# Designing a minibinder against a phosphohistidine phosphatase

Our target is a phosphohistidine phosphatase from Micromonosporaceae.

Target sequence: MTERTLILLRHAKAADPDDYATDIERPLAPRGRRDAAAAGAWLKEQDLRPEAVLCSPAVRTRQTLAELGLDAPVVYEHRIYTGPALDTLELIQQTAASVATLLLVGHNPTISDLSNELYSASLDSTGLSTSGLAVHRFEGTWASLTRAPLAAAHTARA

Starting minibinder: SFEEELDALYDEAREYARRRGFDRASRRVLSFAFRRLRRLARRNPDRARRLLRFFRRRLADIVTPYELMNMLSDLFDDDPEFQRFLRWYRRFFR

The two are predicted to dock like this:
Amino acid sequence: MTERTLILLRHAKAADPDDYATDIERPLAPRGRRDAAAAGAWLKEQDLRPEAVLCSPAVRTRQTLAELGLDAPVVYEHRIYTGPALDTLELIQQTAASVATLLLVGHNPTISDLSNELYSASLDSTGLSTSGLAVHRFEGTWASLTRAPLAAAHTARA
Amino acid sequence: SFEEELDALYDEAREYARRRGFDRASRRVLSFAFRRLRRLARRNPDRARRLLRFFRRRLADIVTPYELMNMLSDLFDDDPEFQRFLRWYRRFFR
């Protein structure tokens, strides 16, 4: 049995829409960029080093990821943007067996739903704020992931 | 007027969600978002008008209820009443 770490990150604060942007193109606000950089710093402080990344293709999730300063391969998956928590779980379950630490960058309410389901959070759970991280750990394979206790949670603010 | 535009957009959005077969929870979140937009107009009318124009232009771009909820969660991130409603919705429609 191999211990695995799943890091769930909700993108940082997004800008208000302008007259010409679609939602998927909506970028981070300046505050959001600073908070995303703080999330990267926190990951370094915790010695959390993702070996692979699943990221929504939305501009705000891609910008959040960029501010983390990671050097891991990234796969962009549209279903993280368009689908329910179960779709996102299915994508996680397809992660290569060699990966010990996976980062996923996504959206609420879906990413909070996923996190809460993984550790059977109480119905009073508030979930992830913008630039919020949930660190889940479990023993087993990605393909068999159904439960993963919450090892840490953090809301990054610069 | 803003109120007339808001009412017209809500009717259009409600019909769109029905046509697309959005689930009951998503439609309730949509309803609540429009109530929050009306309240926002009292505190920050410029932002409320920007959000109204954004919704009007981009309604047809929203394909799934999850895209809708992602967008609304972000746009109302600083609205505690909206965020509490989202938590309540997850409690009852899991």

Every structure and binding outcome here is computed rather than measured.

## Helices 3 and 4 and a nearby loop

We begin with M69E. Met69, on the binder's helix 4, rests against the target's Pro109. The variant ranks far worse than the start, which remains the running best. Glutamate still reaches Pro109, but a charge is probably a poor partner for that nonpolar ring.

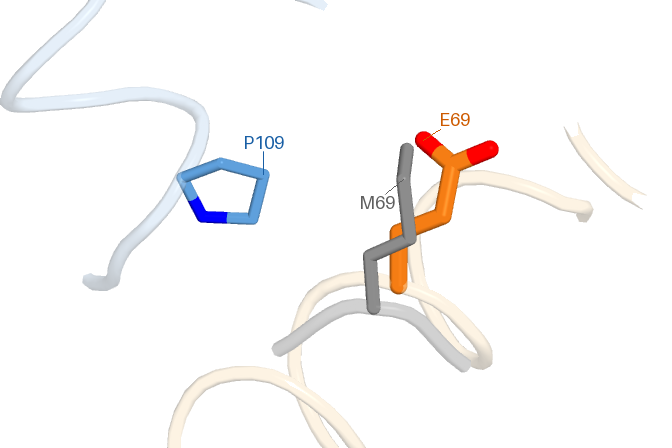
M69E beside target Pro109, with the old side chain gray, the new one orange and the target blue. Dashes in these pictures mark polar contacts in a single prediction; the discussion ignores those that don't recur across predictions.

Next comes R53W, on helix 3, where the arginine forms a salt bridge with target Asp19. Predicted affinity is far lower. Tryptophan only grazes Asp19, suggesting that bulk cannot replace the charge pairing.

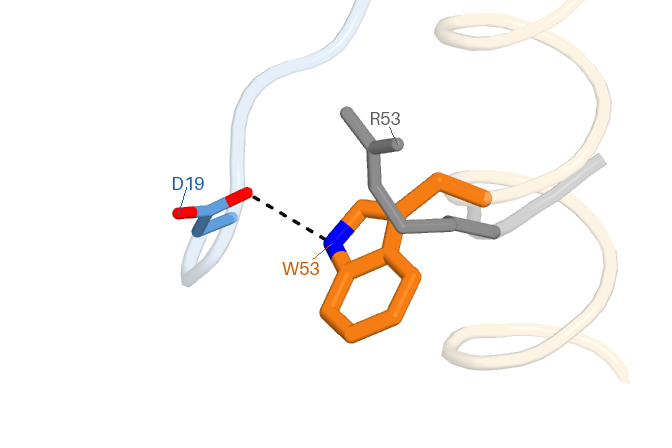
R53W beside target Asp19.

What about R50K, which keeps the charge of an arginine paired with target Asp16? It scores below the running best. Lysine loses the bridge and just brushes target Pro17, so arginine's reach and forked tip may matter.

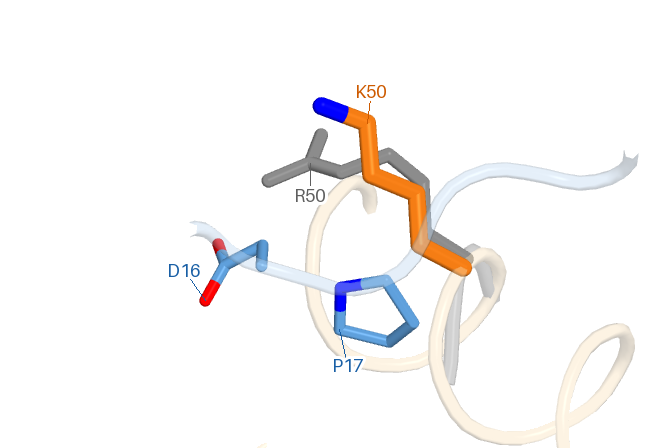
R50K with target Asp16 and Pro17.

D77E lengthens a binder loop residue that pairs with target Arg10. This round ranks worse. Glutamate bridges to target Lys13 instead and hydrogen-bonds to Thr130, partners that apparently do not make up for Arg10.

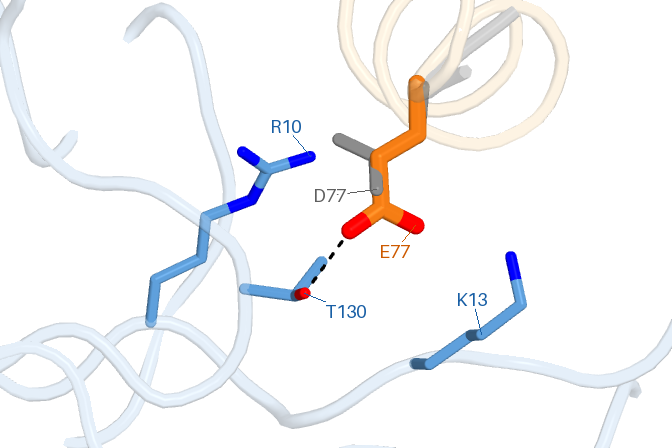
D77E with target Arg10, Lys13 and Thr130.

Now take Y66M+D77S. The tyrosine lies across target Thr82, Gly83 and Pro84, while the aspartate holds Arg10. The pair is expected to be a much weaker binder. No reliable bound arrangement emerges, and either the lost ring or the lost charge could be responsible.

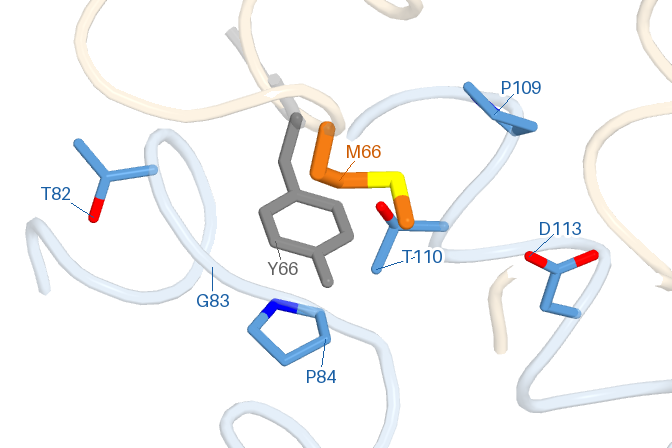
Y66M laid onto the earlier design's pose, near target Thr82, Gly83 and Pro84.

F54L replaces a helix 3 ring nestled against target Pro17, Thr22 and Asp23. It scores far below the running best. The binder's placement becomes uncertain; perhaps leucine cannot cover this loop as a broad ring does.

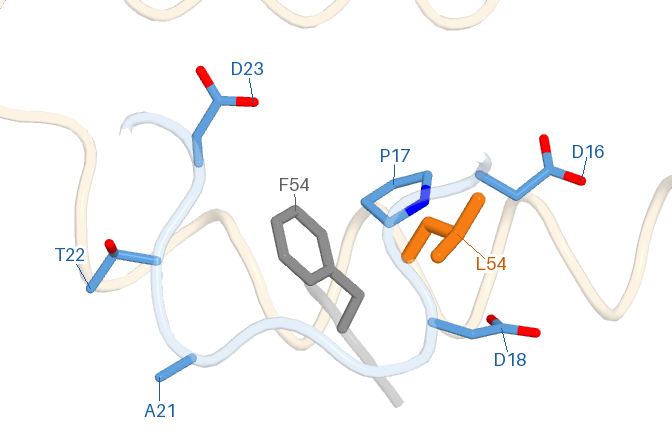
F54L near target Pro17, Thr22 and Asp23.

M69L+R94A changes the methionine on target Pro109 and the terminal arginine paired with target Glu117. Predicted affinity is lower. Leucine keeps the proline contact, but alanine finds no lasting partner, and binder Arg53 loses its bridge to target Asp19. Lost charge pairs may explain this, though the swaps are not tested separately.

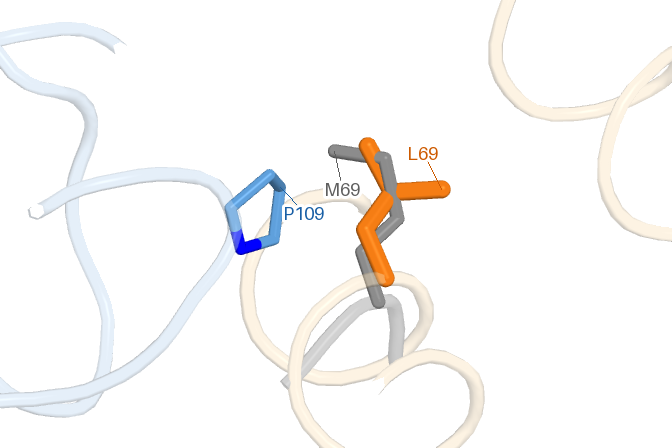
M69L beside target Pro109.

## Around the target's basic pocket

Binder Asp74 forms salt bridges with target Arg10, Arg26 and Arg60, and a hydrogen bond with His11. We swap it for glutamine, D74Q, and the design ranks far worse. The complex can no longer be modelled with confidence. This cluster of arginines probably needs a negative charge to balance it.

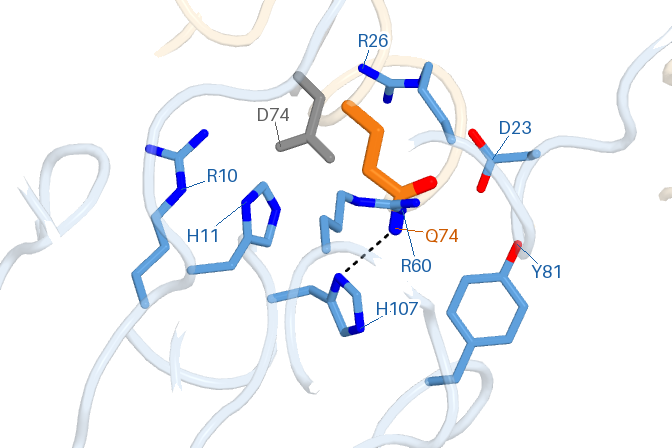
D74Q among target Arg10, His11, Arg26 and Arg60.

In N70L+R94Y, the asparagine hydrogen-bonds to the target's Tyr81 backbone and touches His107, and the arginine pairs with Glu117. The result is far inferior by the score. The binder shifts, with Leu70 meeting target Thr82 and His107, and Tyr94 landing on target Pro84. Binder Thr64 loses its bond to the target's Thr82 backbone. Either swap could drive that rearrangement.

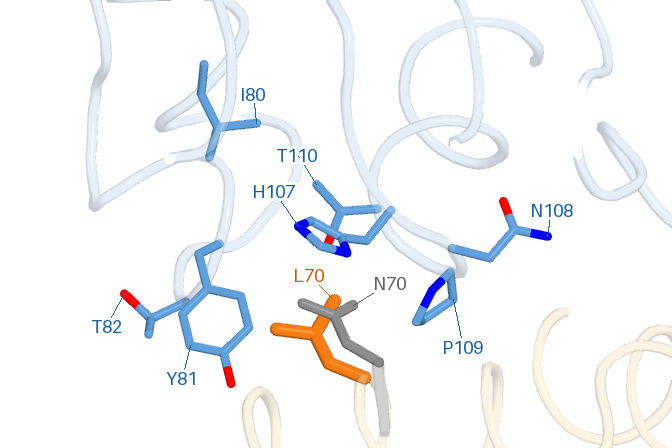
N70L near target Tyr81, Thr82 and His107.

## The flanking contacts and the binder's body

L51V+R91K alters a leucine touching target Pro17 and an arginine touching target Leu123. It ranks worse. Lysine keeps its contact and adds a bond to Leu123's backbone, but valine scarcely reaches Pro17. The shorter side chain is a plausible, unproven cause.

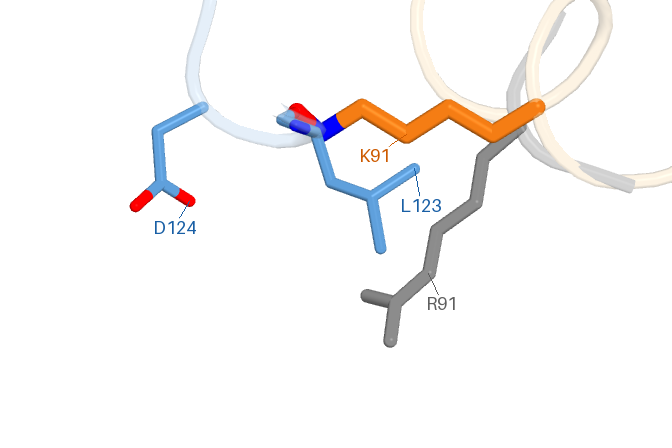
R91K beside target Leu123 and Asp124.

F54Y+T64S revisits the ring on target Pro17, Thr22 and Asp23, along with the threonine bonded to Thr82's backbone. This design scores below the running best. Serine preserves that bond. Tyrosine stays on Pro17 and hydrogen-bonds to Asp23, but loses the snug fit against Thr22 and Asp23. That trade may be costly, although serine could contribute too.

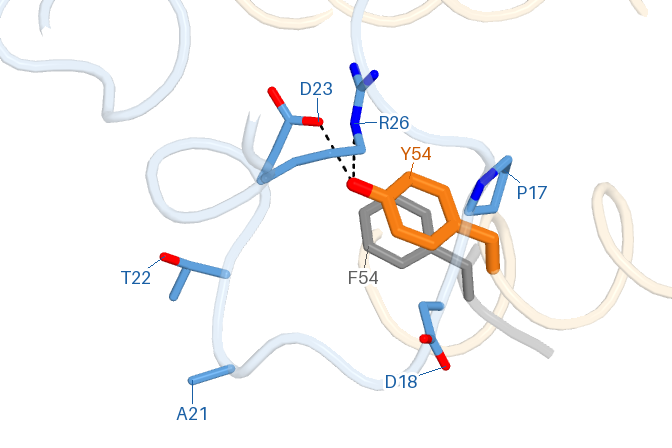
F54Y with target Pro17, Thr22 and Asp23.

Y16L takes us to helix 1, where the tyrosine has no consistent target contact. Predicted affinity is much lower. Leucine has none either, so the contacts do not explain the result; the tyrosine might support the binder's own fold.

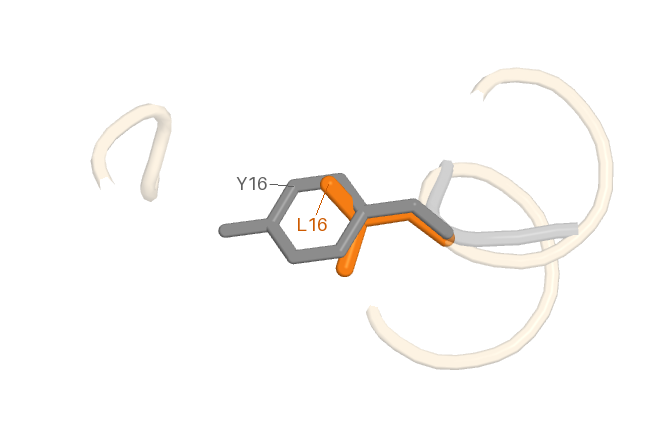
Y16L, with no target residue close enough to draw.

On helix 5, R90H replaces an arginine that leans on target Pro109 and forms a salt bridge with Asp113. It ranks far worse. Histidine, shorter and mostly neutral, touches both without making the bridge. Binder Arg94 pairs with target Asp113 instead, apparently without compensating.

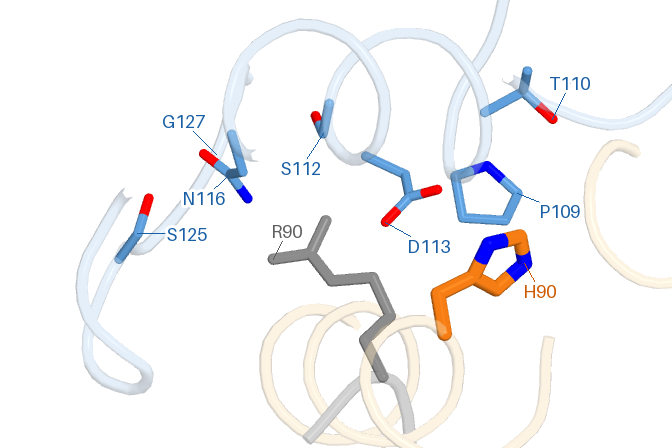
R90H near target Pro109 and Asp113.

Y66F+M71Y changes the tyrosine over target Thr82 to Pro84 and the methionine against target Asp23. We get a design expected to be a far weaker binder, with no dependable placement. The missing hydroxyl at 66 or crowding at 71 could be the cause.

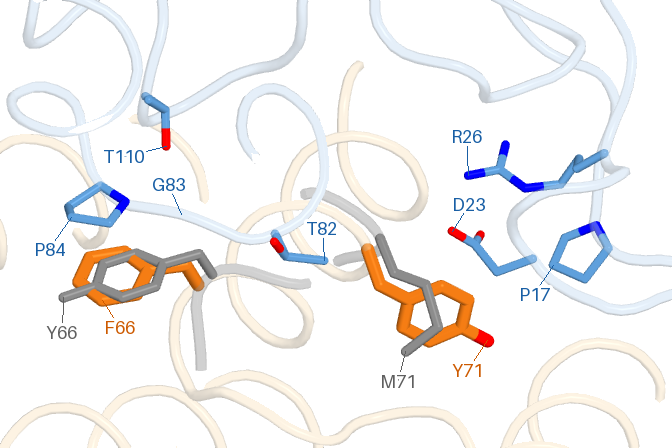
Y66F+M71Y near target Asp23, Thr82, Gly83 and Pro84.

Now R58N+R87Y. Binder Arg58 bonds to the target's Tyr20 backbone and touches Thr22, while binder Arg87 rests on target Thr126. Predicted affinity is higher, and both swaps carry forward into a new running best. Asparagine keeps Thr22 and bonds to the target's Asp23 backbone. Tyrosine hydrogen-bonds to target Asn108 and spreads over Pro109, Ser112, Thr126 and Gly127. That broader coverage may help, but we cannot credit either swap alone.

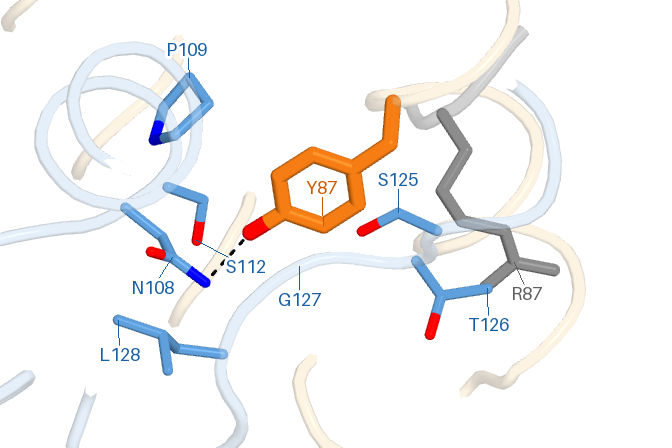
R87Y among target Asn108, Pro109, Ser112, Thr126 and Gly127.

## Helix 4 beside the target's His107

N70I replaces an asparagine that, in the running best, hydrogen-bonds to target Arg60 and His107. The variant is superior by the score and becomes the running best. Isoleucine settles against the rings of target Tyr81 and His107, even as binder Asp74 loses its bridge to target Arg26. Nonpolar contact seems to outweigh the lost bonds. The earlier leucine design may have differed through side-chain shape, its accompanying R94Y, or the absence of R58N+R87Y.

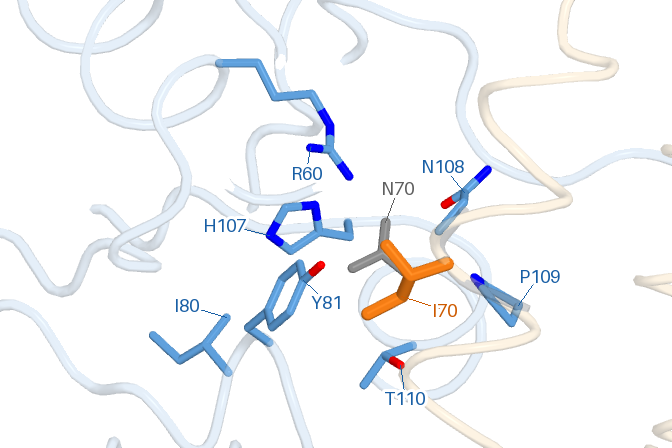
N70I with target Arg60, Tyr81 and His107.

D74W replaces the aspartate still engaging target Arg10, Arg60 and His11. It scores far below the running best and is dropped. Tryptophan contacts target Asp23, Tyr81, Thr82 and His107 and bonds to Asn108's backbone, but the salt bridges are gone. As with glutamine, the missing charge is the likely problem.

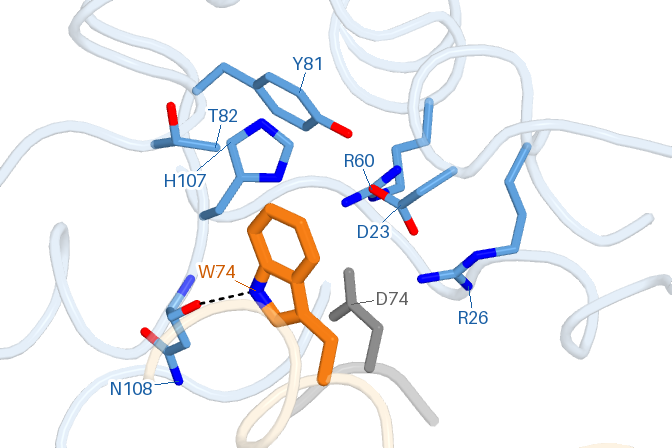
D74W near target Asp23, Arg60, Tyr81 and His107.

## The whole interface

Our overall best design carries R58N+N70I+R87Y. It ranks far better than the start, and its interface is predicted with confidence.

Final sequence: SFEEELDALYDEAREYARRRGFDRASRRVLSFAFRRLRRLARRNPDRARRLLRFFRRNLADIVTPYELMIMLSDLFDDDPEFQRFLYWYRRFFR

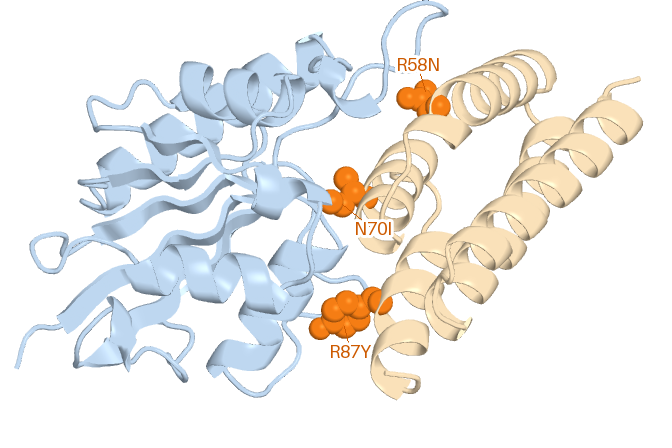
The final complex, with the target pale blue, the binder pale orange and the side chains changed by R58N+N70I+R87Y as orange spheres.

So what does this target want? At the center, the predictions favor short acidic side chains: binder Asp74 facing target Arg10, His11 and Arg60, and binder Asp77 facing Arg10. Around them, they favor the binder's Ile70 against target Tyr81 and His107, its Met69 on target Pro109, and probably its Tyr66 across target Thr82 to Pro84, although position 66 changes only in paired swaps.

On one flank, they favor arginines at binder positions 50 and 53 for target Asp16 and Asp19, with phenylalanine at 54 over Pro17. On the other, they favor arginine at 90 for target Asp113. Binder Asn58 and Tyr87 are favored as a pair, with the tyrosine ending up along target Ser125 to Gly127.

The predictions argue against removing the charge at 74, putting an acid at 69, or shrinking the ring at 54. They also caution us that a swap preserving charge can still lose its salt bridge, and that a residue away from the interface, like binder Tyr16, can still matter greatly.